# Minibinder variants against 7,8-dihydroneopterin aldolase

The target is 7,8-dihydroneopterin aldolase from Verrucomicrobiota.

Target sequence: MTGRIHIKNLVFHGHHGVLPEEHTLGQRFELDLELVLDIAAAAAGDDLTQTVNYAEVVARCRDIVQGERHKLLEALARRILVRILADFPLLTEAGIVLRKPSAPVAAIFDTIALETRLSRADLDRLSEPRQ

Starting binder sequence: MKLTPEEILQKLLEILEEAQRKGKPFDVRPSKKPLEEGDENSFSEENGVITASYPKDGYLLVITISVEQD

Structure prediction before any mutation:
Amino acid sequence: MTGRIHIKNLVFHGHHGVLPEEHTLGQRFELDLELVLDIAAAAAGDDLTQTVNYAEVVARCRDIVQGERHKLLEALARRILVRILADFPLLTEAGIVLRKPSAPVAAIFDTIALETRLSRADLDRLSEPRQ
Amino acid sequence: MKLTPEEILQKLLEILEEAQRKGKPFDVRPSKKPLEEGDENSFSEENGVITASYPKDGYLLVITISVEQD
């Protein structure tokens, strides 16, 4: 029994980007997360230990978005997904839509977004030692 | 008298640091506009909204900060 937990529109102030003013002053970042796991045991037993505490996922995202500085949305997104999969072993996959609505681009838009995902198999390949 | 881009950035940072220290909500919006002849460094504050701008790399960088007021 596969479940998908969605966390929609987490909002944080972050200092990511290539422009020096972005690093110094920061801006709004918005996150949608998709957390994929087998929910059979939690549903059958009404057991909190058999699922993922989404409040703890939010805390990990806050630590990264507010506390780290990355140049690229791609790097920030990967960093978040790697951290989530590492810290929440029940997850088989995590996805993110990372939005930068105030991106300093000379154009009119609602937002700029990056969508990506990482599976546990992908994470294991990234961590695999090589000879 | 006009501020340099560096002095503008420092003034904006001081405003944000004070808002953070006082726990006041704030919003920072950097943006770029086409650079026009006569554009120069600017810093103004009206009704809790700070607007600063200066030419940079062929565009006008405009930074708006709003801080929730008491």
């Amino acid at each position: 029994m596969t479940g998908r937990i969605h966390i929609k529109n987490l909002v944080f102030h972050g200092h990511h980007g290539v422009l020096p003013e972005e690093h110094t002053l920061g801006q709004r970042f918005e996150l949608d997360l998709e957390l994929v796991l087998d929910i059979a045991a939690a549903a059958a037993g009404d057991d909190l230990t058999q699922t993922v505490n989404y409040a703890e996922v939010v805390a990990r995202c806050r630590d990264i978005v507010q506390g780290e500085r990355h140049k690229l949305l791609e790097a920030l997104a990967r960093r978040i997904l790697v951290r989530i999969l590492a810290d929440f072993p029940l997850l088989t996959e995590a996805g993110i839509v990372l939005r930068k609505p105030s991106a300093p681009v000379a154009a009119i838009f609602d937002t700029i977004a990056l969508e990506t995902r990482l599976s546990r198999a992908d994470l294991d390949r990234l961590s695999e030692p090589r000879q | 008298m006009k501020l340099t881009p560096e002095e503008i950035l420092q003034k904006l940072l001081e405003i944000l640091e004070e808002a953070q220290r006082k726990g006041k909500p704030f919003d920072v919006r950097p943006s770029k506009k086409p650079l026009e002849e006569g554009d120069e460094n600017s810093f103004s504050e009206e009704n809790g909204v700070i607007t600063a701008s200066y030419p940079k790399d062929g565009y006008l960088l405009v930074i708006t900060i709003s801080v929730e007021q008491d």

Every structure and effect reported here is a computed prediction, not a measurement.

## Binder strand 4

L61→K, in strand 4, is predicted to reduce binding relative to the parent (the best design so far, here the starting binder). A hydrophobic side chain gives way to a flexible, positively charged one. Neither design is placed reliably on the target, so contacts cannot explain the loss.

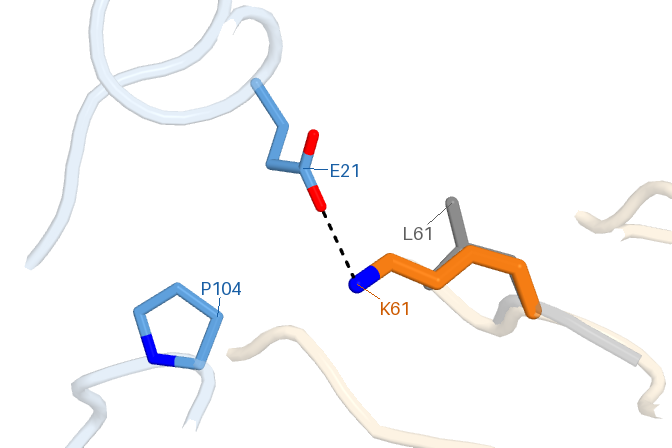
L61→K near target E21 and P104, with the old binder laid onto the new pose, the old side chain gray, the new one orange and target residues blue. The close-ups each come from a single predicted structure, whose polar contacts are dashed; the description keeps to bonds found in a majority of the models.

The Y59→E variant looks like a worse binder than the parent in the prediction. This strand 4 position trades an aromatic ring for a carboxylate, but the binding mode is uncertain with either.

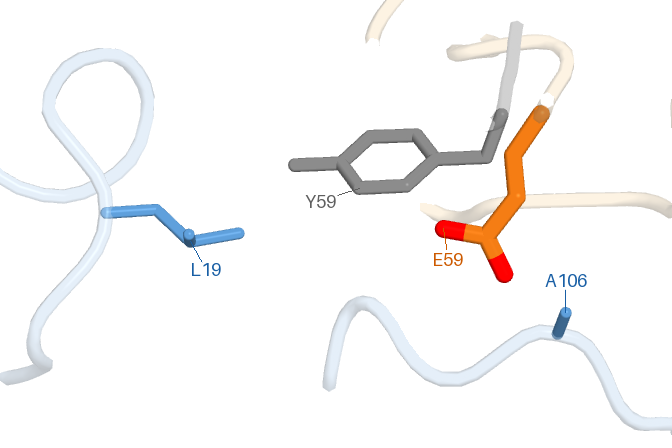
Y59→E, with target L19 and A106.

For L61→Y, predicted target affinity is lower than the parent's. Again there are no dependable contacts to compare. Neither a charge nor a bulky ring does as well as leucine here.

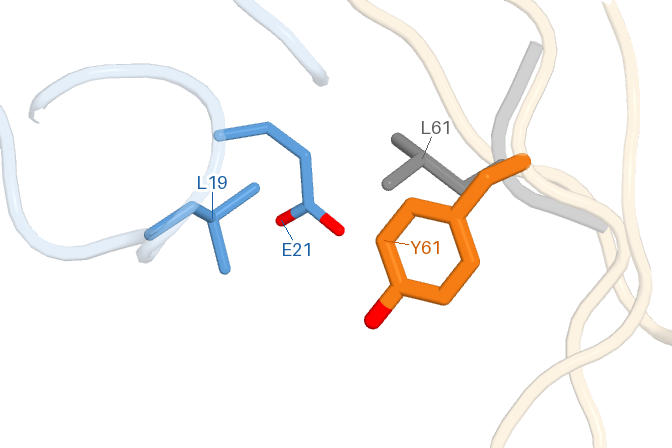
L61→Y, with target L19 and E21.

## Binder helix 1 and strand 3

L13→R, in helix 1, seems inconsequential for modelled binding. The parent has no well-defined position on the target, whereas the variant settles with R13 against target T24. That contact brings no clear advantage, and the mutation is not kept.

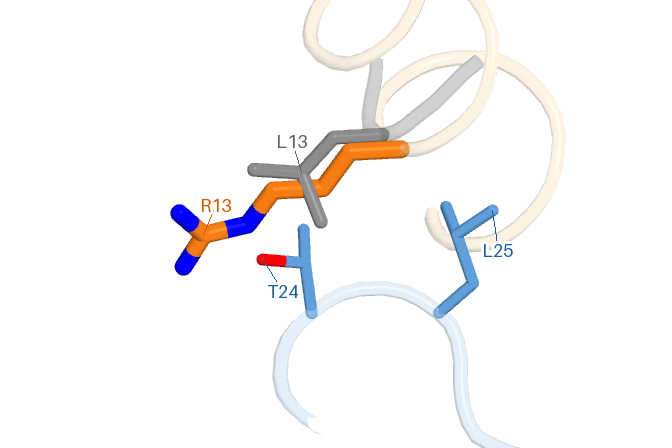
L13→R, with target T24 and L25.

The computed affinity with L12→A roughly equals the parent's. Trimming this helix 1 side chain to a methyl group leaves the docking unresolved, and leucine stays.

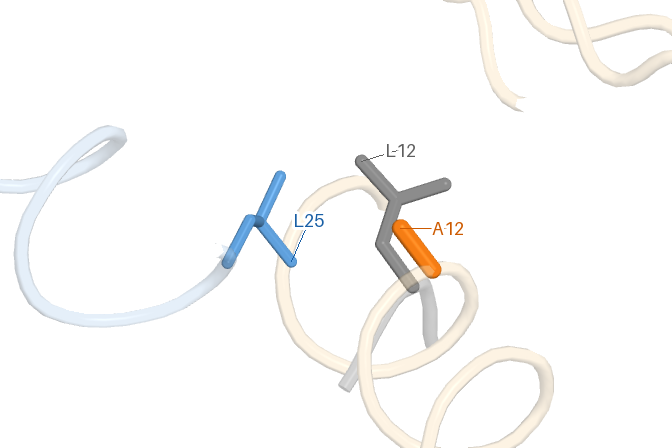
L12→A, with target L25.

The predicted effect of Y54→H, in strand 3, is to reduce binding. Histidine has a smaller, more polar ring and lacks the hydroxyl, but neither model is certain enough to show which difference matters.

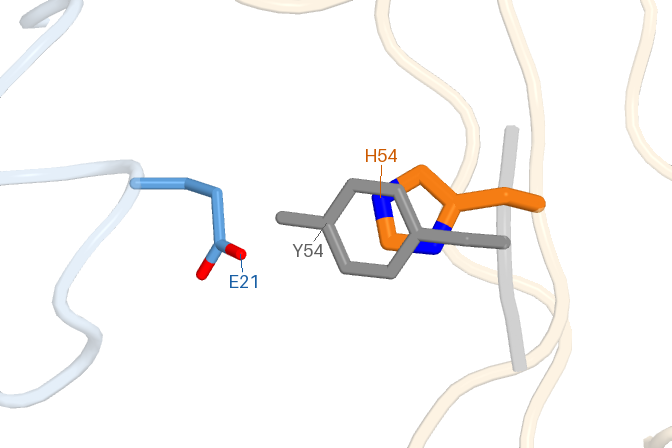
Y54→H, with target E21.

Y54→A is modelled as a worse binder than the parent, also without a trustworthy pose. Since both replacements lose ground, the position may need tyrosine's size or its hydroxyl.

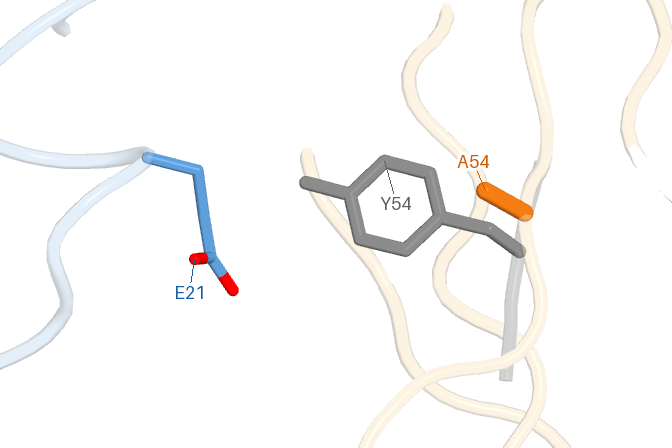
Y54→A, with target E21.

With L12→I, expected affinity is lower than the parent's. No reliable contacts are available before or after. Isoleucine branches at the β-carbon and suits helices less well than leucine or alanine, which could explain why alanine is the better tolerated substitute.

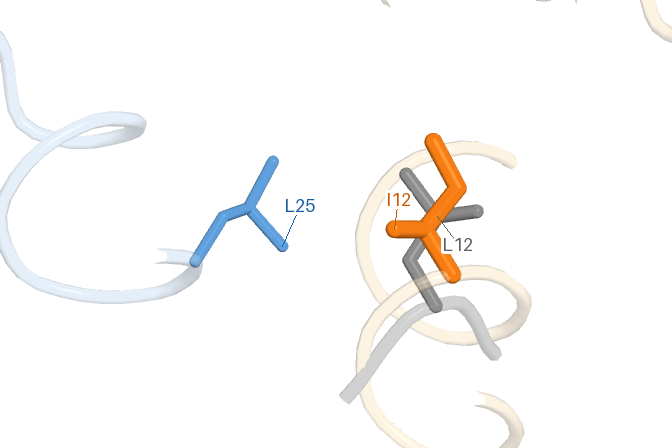
L12→I, with target L25.

L13→K appears favorable to predicted binding. Where the leucine design is not confidently docked, K13 rests against T24 in a target helix. Lysine can pack through its methylene groups while leaving its charge in water. Arginine reaches the same residue without a gain, however, so this contact alone does not explain the result. L13→K is carried forward.

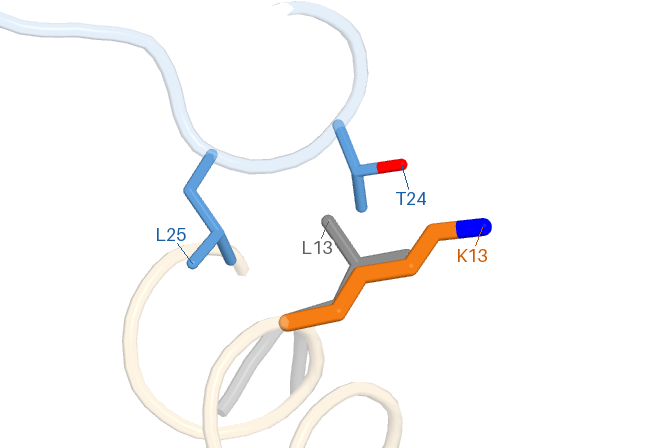
L13→K, with target T24 and L25.

The modelled affinity conferred by L16→V exceeds that of the new parent. In helix 1, L16 lies against target L25, while the shorter valine only grazes target H13 and L25. The gain is not obvious from these contacts, though a smaller residue might let its neighbors seat better. The parent now carries L13→K + L16→V.

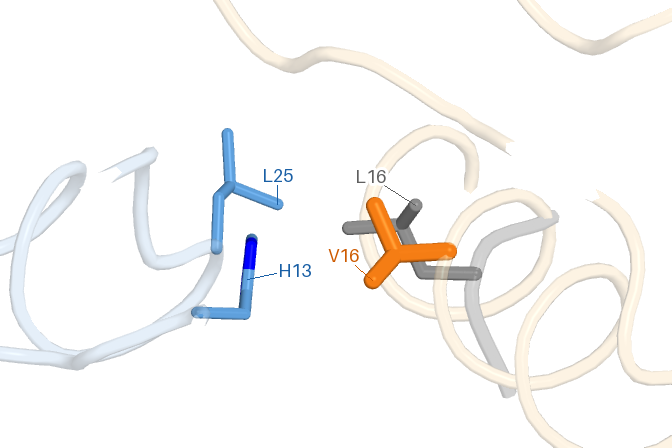
L16→V, with target H13 and L25.

K56→D, in strand 3, is predicted to reduce binding sharply. K56 lies alongside target E21 and forms a salt bridge with it, and with aspartate the binder no longer docks convincingly. The likely cause is that an attractive pair is replaced by two negative charges.

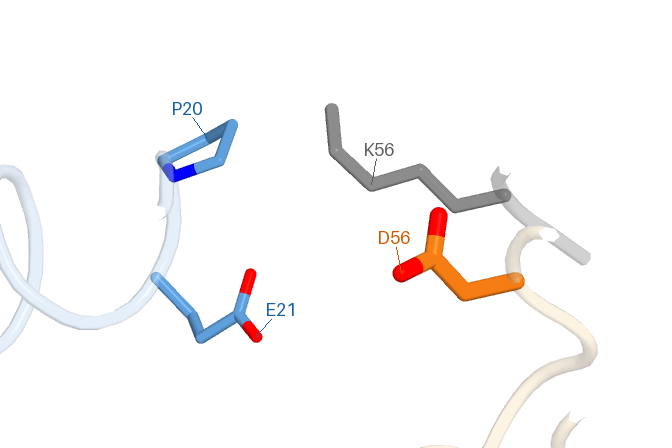
K56→D, with target P20 and E21.

## Binder strands 1 and 4

The V28→N variant looks like a far worse binder than the parent in the model. V28, in strand 1, sits against target H13 and G26, while the asparagine variant has no credible placement. Valine is nonpolar and favors β-strands, so asparagine may compromise both the packing and the strand.

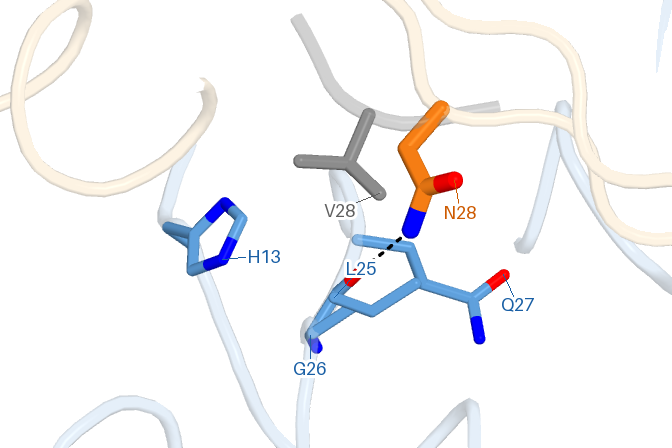
V28→N, with target H13, L25, G26 and Q27.

For K32→E, predicted affinity is much lower than the parent's. Further along strand 1, K32 touches the target loop residues L19 and A106, and glutamate leaves the pose uncertain. Both partners are nonpolar, so lysine probably contributes its hydrocarbon stem, which a shorter, acidic side chain replaces poorly.

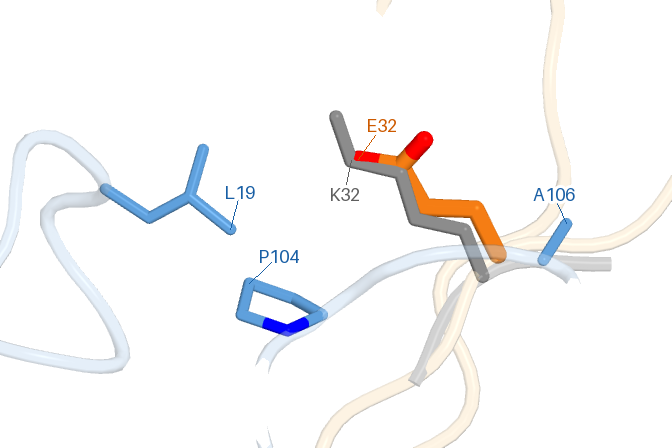
K32→E, with target L19, P104 and A106.

K32→F seems unfavorable to computed binding, though less so than glutamate. Phenylalanine keeps the contacts with target L19 and A106 and adds P104, so lost partners do not account for the decline. Lysine's flexibility or positive charge may matter as well as its packing.

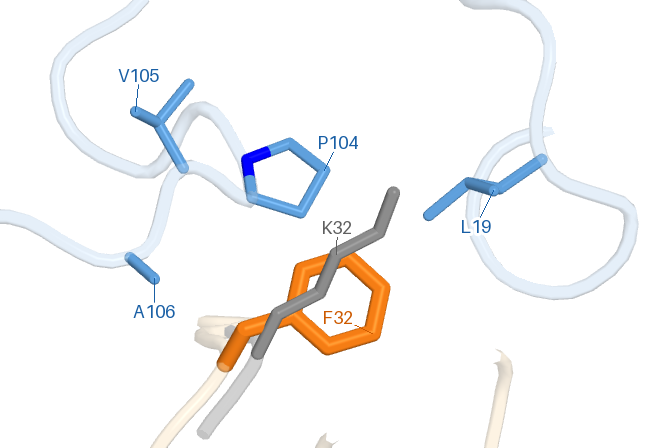
K32→F, with target L19, P104, V105 and A106.

The expected affinity with P30→V about matches the parent's. This strand 1 position exchanges contact with target Q27 for E21 and P104. Binder V28 shifts from target H13 and G26 to L25 and gains a backbone hydrogen bond to S102. Binder R29 gains a hydrogen bond to the backbone of target P101, while binder I63 loses touch with target E21. The changes appear to offset one another, and proline stays.

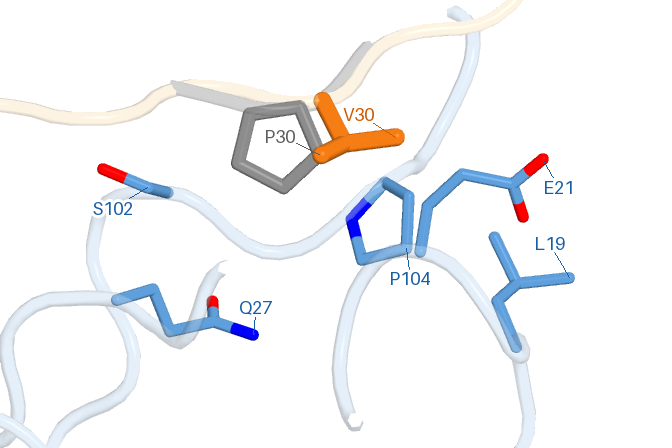
P30→V, with target L19, E21, Q27, S102 and P104.

The modelled effect of L61→R, in strand 4, is to reduce binding. In this parent, L61 presses against target E21. Arginine keeps that contact and adds a salt bridge, but binder K56 loses both its packing and its salt bridge with the same glutamate. The two cations seem to compete for one partner. Lysine and tyrosine also fare worse in the starting binder, suggesting that a compact aliphatic residue fits best.

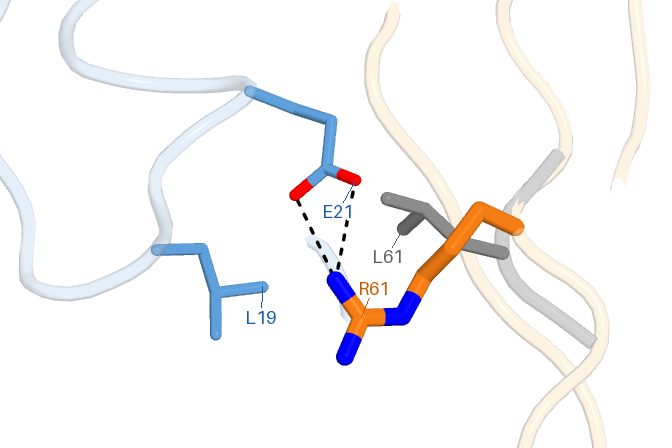
L61→R, with target L19 and E21.

P30→Y appears strongly favorable to predicted binding. Proline contacts only target Q27, whereas tyrosine nestles among target E21, E22, Q27 and P104. It hydrogen-bonds to the backbone of target E21 and G26, and its own backbone pairs with that of target S102. Binder R29 gains a hydrogen bond to the target P101 backbone, while binder V28 gives up target H13 and G26.

Valine at position 30 produces those same side effects without improving on the parent, so the benefit probably comes from tyrosine itself. Its ring can span the space between the target's helix and loop, and its hydroxyl can satisfy backbone polar groups. P30→Y joins the parent.

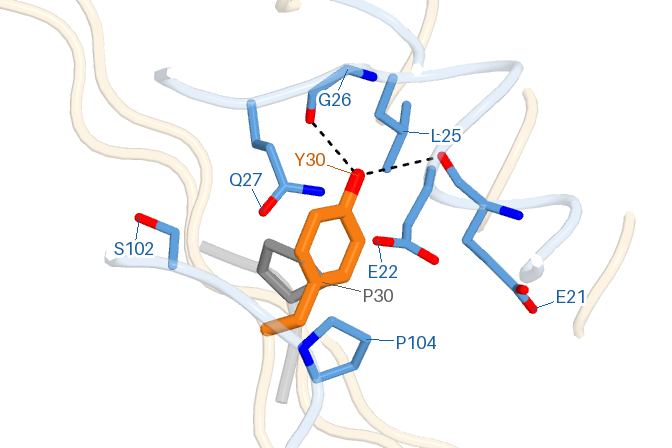
P30→Y, with target E21, E22, G26, Q27, S102 and P104.

The computed affinity with Y30→N trails the parent's by a wide margin. Of tyrosine's interactions, asparagine retains only the packing against target P104, and binder R29 loses its hydrogen bond to target P101. A small polar side chain apparently lacks the reach and surface needed here, so tyrosine stays.

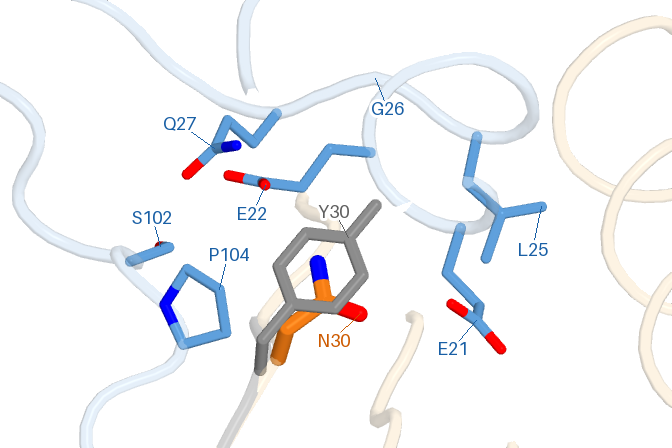
Y30→N, with target E21, E22, G26, Q27, S102 and P104.

## The whole interface

The best design is L13→K + L16→V + P30→Y. It has a confidently modelled interface and is predicted to bind far better than the starting binder.

Final binder sequence: MKLTPEEILQKLKEIVEEAQRKGKPFDVRYSKKPLEEGDENSFSEENGVITASYPKDGYLLVITISVEQD

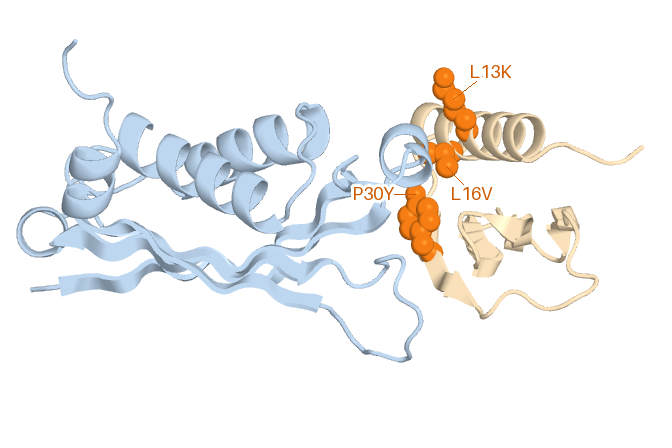
The final complex, with the target pale blue, the binder pale orange and side chains that differ from the start as orange spheres.

The predictions favor a binder that engages both the target helix around E21–L25 and the target loop at P101–A106. On binder strand 1, tyrosine at 30 links the two through aromatic packing and hydrogen bonds. Binder V28 and R29 add hydrogen bonds to the loop, K32 lies against it, and F26 covers target H13. Among the residues compared, strand-forming valine is preferred at 28 and long, flexible lysine at 32.

Target E21 is best served by a salt bridge from binder K56, a hydrogen bond from Y54, and aliphatic packing from L61 and I63. On the binder helix, the favored pattern is leucines at 9 and 12 against target L25, lysine at 13 against target T24, and the smaller valine at 16.

The predictions argue against acidic residues at binder positions 32 and 56, asparagine at 28 or 30, phenylalanine at 32, isoleucine at 12, smaller residues at 54, and cationic or aromatic replacements at 61. Added contacts deserve particular caution when they displace an existing one, such as the salt bridge between binder K56 and target E21.